# Designing a minibinder against UPF0147 protein ENV19_04520

The target is UPF0147 protein ENV19_04520, from the TACK group.

Target sequence: MSKTTRKKDLENEEKIVRAIEMLSFVVNDVTTPRNIRNSIKEVINNLSKKNTTPGIRAAAAINVLDEISQDPNLSTISRTRIWSSLTLLEDIKD

Starting minibinder sequence: DDDLEDALRLARRGNSRIARRARDAYEILQALKAALRRKRGGDDDDDDDDADDNADDSDADIANLTADELEEFIPAIYYILDYLKRKLLNQ

The predicted pose of the binder on its target:
């Protein structure tokens, strides 16, 4: 019981780390609009807190990132990176 | 086989966020592949594959990517599309 849960937790945390890496590329892109950059910084901070389960943190992030991914002011490359992060987060199961 | 095209045909009928994301990602994939072909040796005799004509404004940043960057993003888009295909086919 606990071994299976522990393995799942490690896999989920790894997905969060990879999602943060993708989001960090968007934050560091100077072409990213300031409001989007600030929103993503908050998403990264909340994902990093580790005070709740990966699934709870992912669910909150997904809601924000999905809205951001539809913003027409976002570059195609940054939109792709946000989609990559969403793909990782949406695959998280508690 | 083109399971991806079959999934995208199903996505054209749907209005879900997953379906829209799949359609948008497929268009981006075609633009990335066309840009990579241009970087590798210019235009050879190829088919009427001109998917990047329709998205000049959204493709501007794609046209500026290096071949190395294109080779990074193409697998990323395939990964995204594979996930979206599984979501669409699961229902």
């Amino acid at each position: 019981m606990s071994k299976t849960t522990r393995k799942k937790d490690l896999e989920n945390e790894e997905k969060i780390v990879r999602a943060i890496e993708m989001l960090s590329f968007v934050v560091n892109d100077v072409t990213t609009p300031r409001n989007i950059r600030n929103s993503i910084k908050e998403v990264i901070n909340n994902l990093s807190k580790k005070n709740t389960t990966p699934g709870i943190r992912a669910a909150a992030a997904i809601n924000v990132l999905d809205e951001i991914s539809q913003d027409p002011n976002l570059s195609t490359i940054s939109r792709t990176r946000i989609w990559s992060s969403l793909t990782l987060l949406e695959d998280i199961k508690d | 086989d083109d399971d991806l095209e079959d999934a995208l045909r199903l996505a054209r009928r749907g209005n879900s966020r997953i379906a829209r994301r799949a359609r948008d990602a497929y268009e981006i994939l075609q633009a990335l592949k066309a840009a990579l072909r241009r970087k590798r040796g210019g235009d050879d005799d190829d088919d009427d594959d001109d998917a990047d004509d329709n998205a000049d404004d959204s493709d501007a940043d794609i046209a500026n990517l290096t071949a190395d960057e294109l080779e990074e993003f193409i697998p990323a888009i395939y990964y995204i599309l594979d996930y979206l295909k599984r979501k669409l086919l699961n229902q």

All structures and binding effects described here, however plausible, are computed predictions rather than measurements.

## 1. Is binding lost with D24I?

Yes, predicted binding declines, so the starting design stays. On the binder's helix 2, D24 rests against target W83. Isoleucine keeps that contact, but binder I28 loses its hold on target W83, and binder I62 on target T76. A hydrophobic side chain seems a natural partner for tryptophan, yet this branched one may disturb the surrounding fit.

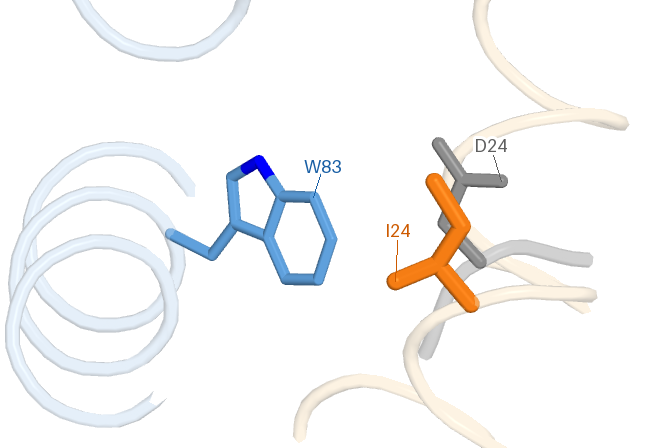
D24I beside target W83, with the old side chain in gray, the new one in orange and the target in blue. The close-ups each come from a single predicted structure, whose polar contacts are dashed; the text goes by what most predictions agree on, which may be fewer bonds.

## 2. How would you describe the impact of R17Q on binding?

Negative, the prediction suggests, and the mutant is set aside. Binder R17, on helix 2, lies against target D66 and forms a salt bridge with it. The shorter, neutral glutamine only grazes target D66 and Q70, so it probably gives up both charge pairing and packing with little in return.

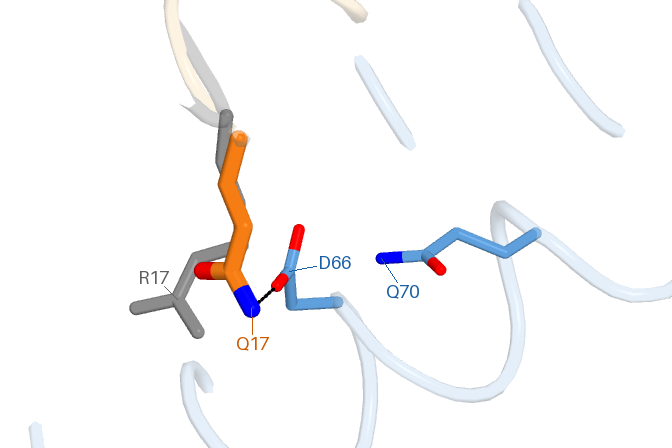
R17Q with target D66 and Q70.

## 3. In which direction does R21Y push binding?

Sharply downward, as predicted, so arginine stays. From helix 2, binder R21 forms salt bridges with target D66 and E90 while leaning on target W83. The mutant cannot be placed reliably on the target, leaving its contacts unknown. A neutral ring presumably cannot replace a positive charge between acidic residues.

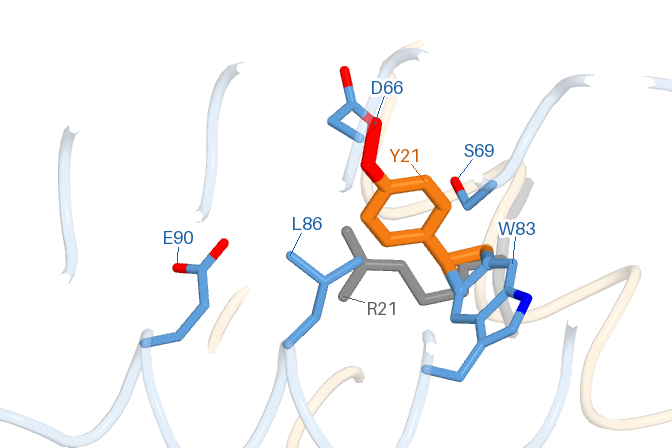
R21Y with target D66, S69, W83, L86 and E90.

## 4. Is binding lost with I28H, D61H and I62L?

No, predicted binding is preserved, though the substitutions are not adopted. On binder helix 2, H28 keeps isoleucine's contacts with target T76 and W83 and adds target R79. On helix 4, H61 loses aspartate's hydrogen bonds to the backbone of target T76 and I77, while L62 still meets target T76. Gains and losses may cancel.

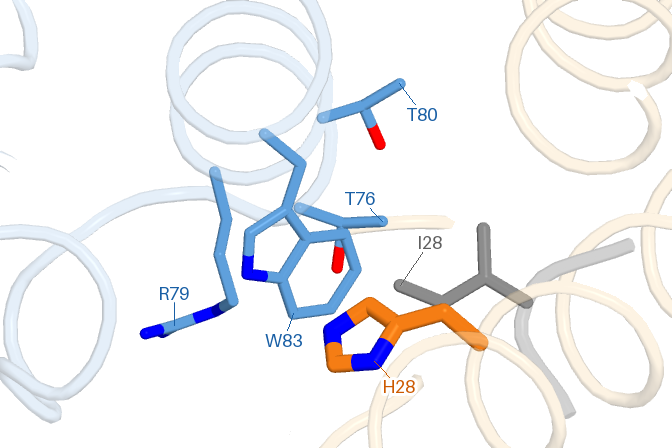
I28H with target T76, R79, T80 and W83.

## 5. How would you describe the impact of R20Q on binding?

Most likely negative, by the prediction, and R20 is retained. This helix 2 arginine only brushes target Q70, and glutamine finds no lasting partner. Binder I80 also loses contact with target W83. Removing a positive charge near the target's acidic residues may matter, but the faint local contact explains little.

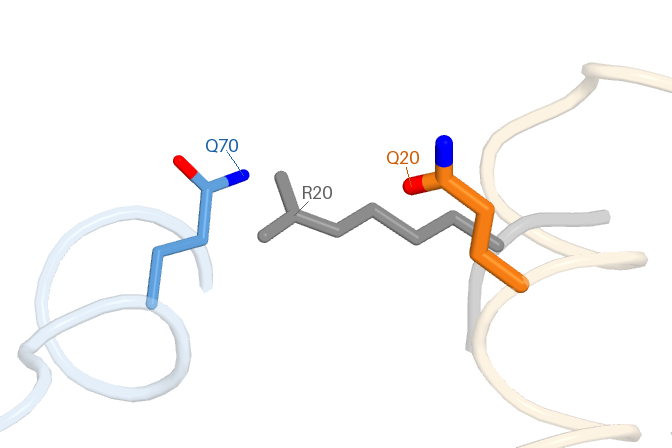
R20Q with target Q70.

## 6. In which direction does F73L push binding?

Strongly upward in the prediction, making this mutant the best design so far. On binder helix 5, F73 lies against target I77 and R81, whereas leucine meets target I77 and T80. Elsewhere, binder D61 gains a hydrogen bond to target T76, and binder R20 and Y83 settle against target Q70 and E90, respectively. The smaller, still hydrophobic side chain may let the helices seat better.

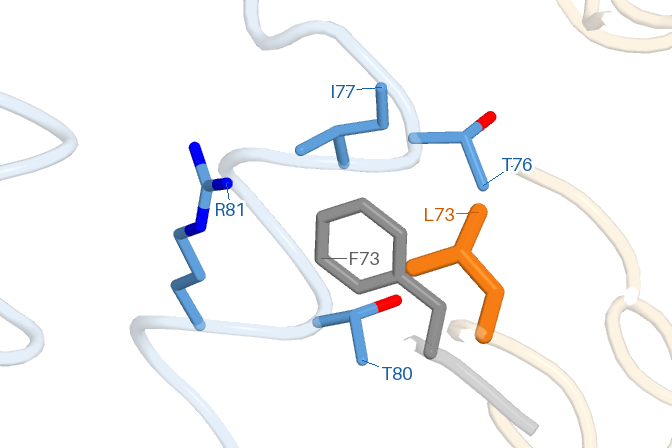
F73L with target T76, I77, T80 and R81.

## 7. Is binding lost with L32N, Y79N and Y83I?

Yes, modelled binding declines relative to the F73L design, which stays. On helix 2, binder position 32 skims target T76 either way. On helix 5, N79 loses tyrosine's contact with target T87, while I83 keeps target T87 but loses target E90. Removing the broad rings may leave this patch poorly covered, though no single substitution can be blamed.

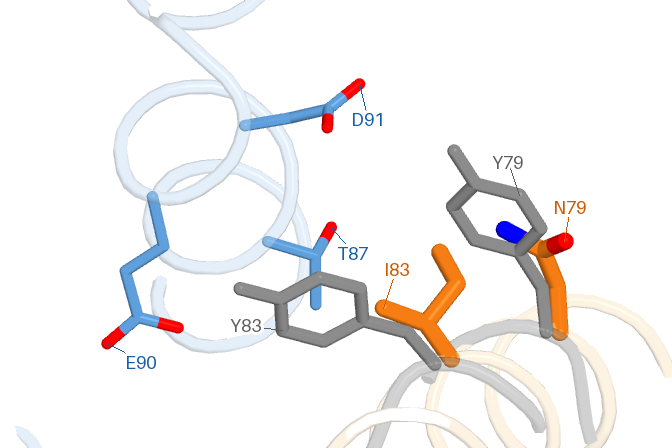
Y83I and Y79N with target T87, E90 and D91.

## 8. How would you describe the impact of R17H, D61L and I80T on binding?

Strongly negative, as computed, and none is kept. Beforehand, binder R17 engages target N63 and D66, binder D61 hydrogen-bonds to target T76, and binder I80, on helix 5, touches target W83 and S84. No trustworthy arrangement emerges for the mutant. Changing charged and hydrophobic contacts together may remove too much support.

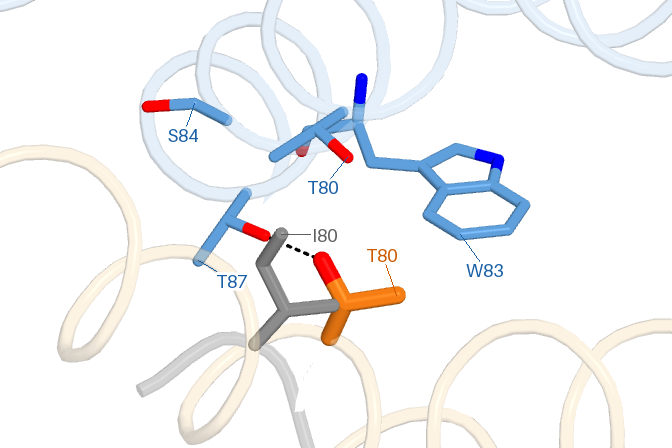
I80T with target T80, W83, S84 and T87.

## 9. In which direction does I18H push binding?

Upward, the prediction says, and I18H joins F73L in the best design so far. On binder helix 2, I18 hardly reaches target E90, but histidine forms a hydrogen bond with it. Binder D61 also gains contact with target S75. A hydrogen-bond donor probably suits the target's carboxylate better than a hydrocarbon does.

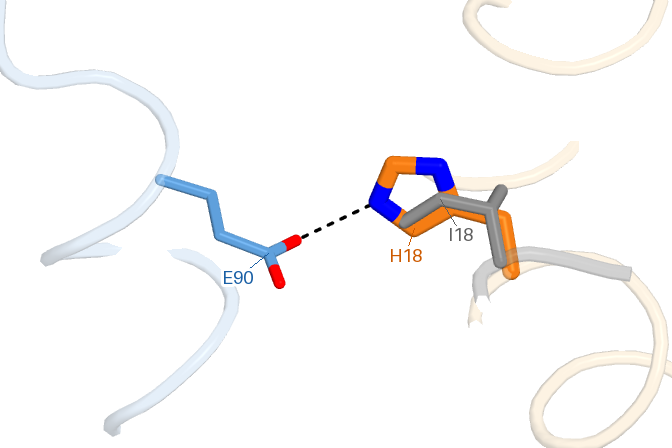
I18H with target E90.

## 10. Is binding lost with I80V?

No, binding is expected to hold about level, and I80 stays for now. Valine, a carbon smaller, keeps the binder's contact with target W83 but gives up target S84. This suggests that packing against the tryptophan is the more important job here.

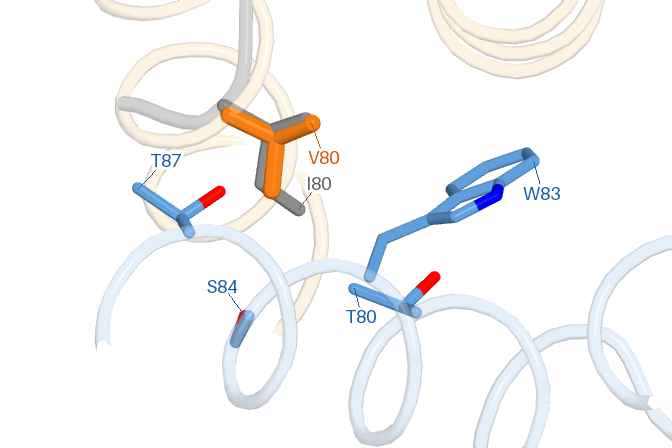
I80V with target T80, W83, S84 and T87.

## 11. How would you describe the impact of R20D, E72R and I80F on binding?

Very negative, according to the prediction, so the mutant is dropped. Binder D20 loses arginine's light touch on target Q70, and position 72, on helix 5, has no stable partner before or after. Binder F80 keeps target W83 and trades target S84 for L86.

The binder shifts: its R17 leaves target N63 for Q70, and its H18 loses the hydrogen bond to target E90. The bulky ring or the charge reversals could be responsible.

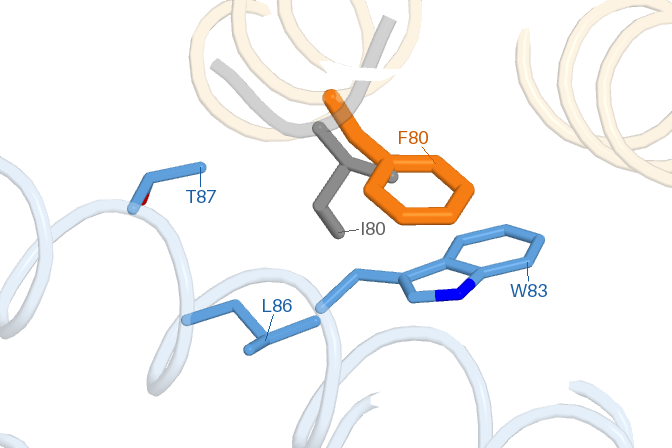
I80F with target W83, L86 and T87, the old binder laid onto the new pose.

## 12. In which direction do D2P, I80V and Y83H push binding?

Upward, as modelled, and all three enter the best design so far. Binder position 2, in helix 1, makes no lasting target contact either way. Binder V80 again keeps target W83 and releases S84. Binder H83 preserves tyrosine's contact with target T87 and hydrogen bond to target E90, and now both it and binder H18 press against that glutamate.

Since I80V alone changes little, a closer fit around target E90 is a plausible cause, but a contribution from proline cannot be excluded.

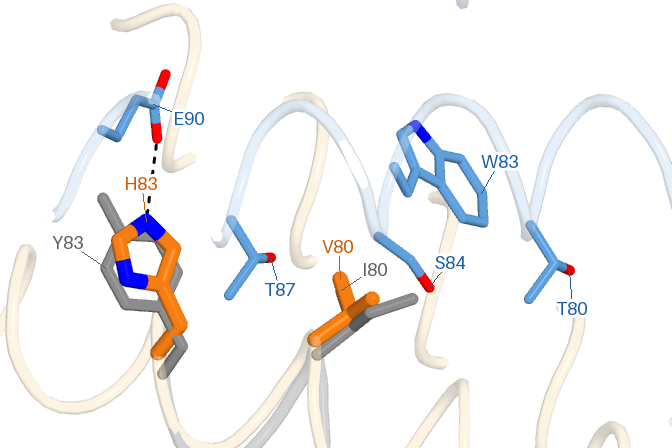
I80V and Y83H with target T80, W83, S84, T87 and E90.

## 13. Is binding lost with H83K?

Yes, computed binding falls, and histidine stays. Binder K83 still touches target T87 but loses both the packing and the hydrogen bond with target E90. The salt bridge from binder R17 to target D66 also disappears. A positive charge near a glutamate does not guarantee pairing, and a ring may position its donor better than flexible lysine.

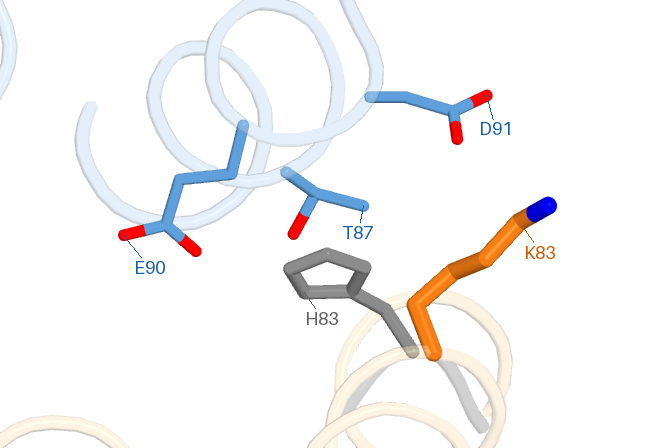
H83K with target T87, E90 and D91.

## 14. How would you describe the impact of I77K, Y79K and V80I on binding?

Severely negative in the prediction, and these helix 5 substitutions are discarded. Binder K77 keeps target W83 but exchanges packing against target T80 for a hydrogen bond. Binder K79 loses target S84 and T87, while binder I80 regains target S84. Despite new contacts with target E90 and D91, binder R17 loses its salt bridge to target D66. The lysines are the likelier culprits, since isoleucine and valine at position 80 fare alike in mutant 10.

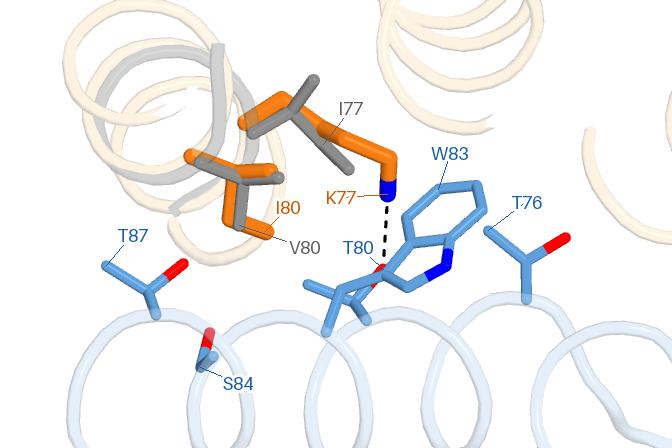
V80I and I77K with target T76, T80, W83, S84 and T87.

## 15. In which direction does A76S push binding?

Nowhere much; predicted binding stays put, and alanine remains. At this site on binder helix 5, both residues only skim target T80 and S84. The added hydroxyl appears to find no useful partner and cause no crowding.

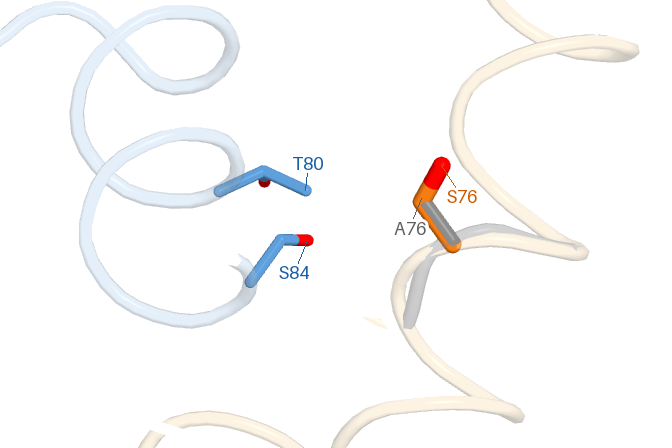
A76S with target T80 and S84.

## 16. Is binding lost with L32K, Y79W and K87G?

Yes, predicted binding drops steeply, and nothing carries forward. Binder position 32 still grazes target T76. Binder W79 adds target L88 to tyrosine's contacts with target S84 and T87, while G87, also on helix 5, loses a faint contact with target E90. Binder I77 comes away from target T80 and W83. The larger ring may prop the helix away, or glycine may loosen it.

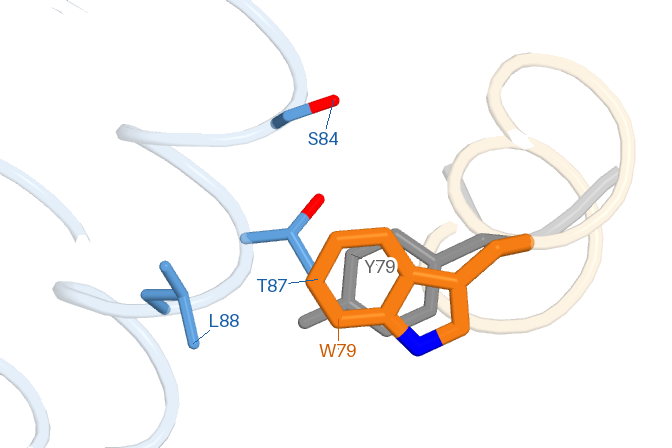
Y79W with target S84, T87 and L88.

## 17. How would you describe the impact of V80A on binding?

Negative, going by the prediction, so valine is kept. Binder V80 sits against target W83, whereas alanine only brushes target W83 and T87. Trimming isoleucine to valine is tolerated, but a lone methyl group probably leaves a gap.

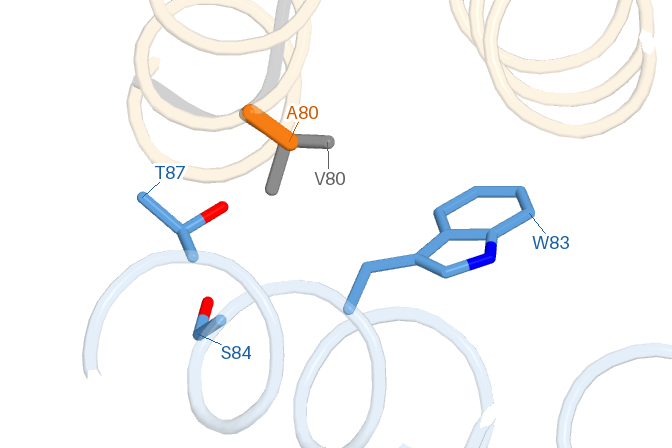
V80A with target W83, S84 and T87.

## 18. In which direction does L73H push binding?

Downward, as computed, and leucine stays. Binder H73 retains target I77 and T80, adding contact with target T76 and a hydrogen bond to target T80. Binder I28 also reaches target T76. These gains do not explain the decline, though burying a polar ring may cost more than its hydrogen bond repays.

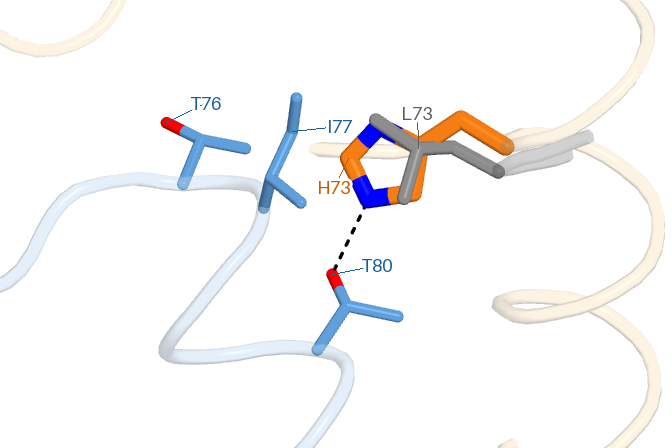
L73H with target T76, I77 and T80.

## 19. Is binding lost with R17M?

No, modelled binding is preserved, and the design keeps R17. Methionine gives up the hydrogen bond to target N63 and the salt bridge to target D66, but lies against target I62 and D66. Nonpolar packing may make up for the missing charge, which glutamine does not manage in the starting design.

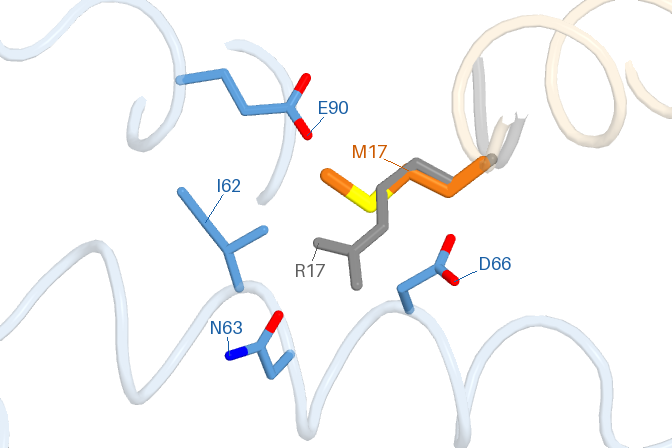
R17M with target I62, N63, D66 and E90.

## What this target wants from a binder

The best design overall is mutant 12, carrying D2P, I18H, F73L, I80V and Y83H. It is predicted to bind far better than the starting design, with a confidently modelled interface.

Final sequence: DPDLEDALRLARRGNSRHARRARDAYEILQALKAALRRKRGGDDDDDDDDADDNADDSDADIANLTADELEELIPAIYYVLDHLKRKLLNQ

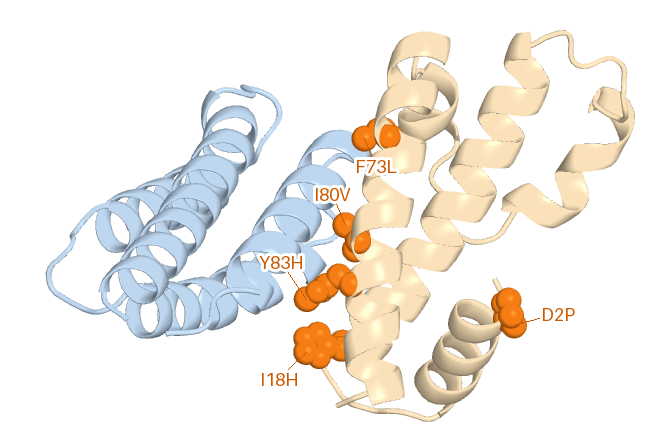
The whole final complex, with the target in pale blue, the binder in pale orange and side chains that differ from the start as orange spheres.

Along target I77, T80 and W83, the predictions favor medium-sized aliphatic side chains on the binder: leucine at 73 and valine or isoleucine at 80. Binder I77, I28, A25 and D24 complete the packing around target W83. Nearby, binder Y79 covers target S84 and T87, and binder D61 hydrogen-bonds to target T76, although neither is tested alone.

Around the acidic target residues D66 and E90, the predictions favor well-placed positive charges and hydrogen-bond donors. Binder R21 bridges both, binder R20 reaches target D66 and Q70, and binder H18 and H83 hydrogen-bond to target E90. Binder position 17 accepts either arginine or methionine.

The predictions argue against tyrosine at binder position 21, glutamine at 17 or 20, isoleucine at 24, phenylalanine or histidine at 73, alanine at 80 and lysine at 83. Combinations that put lysines at 77 and 79, or larger rings at 79 or 80, also fare badly, even when they create new contacts.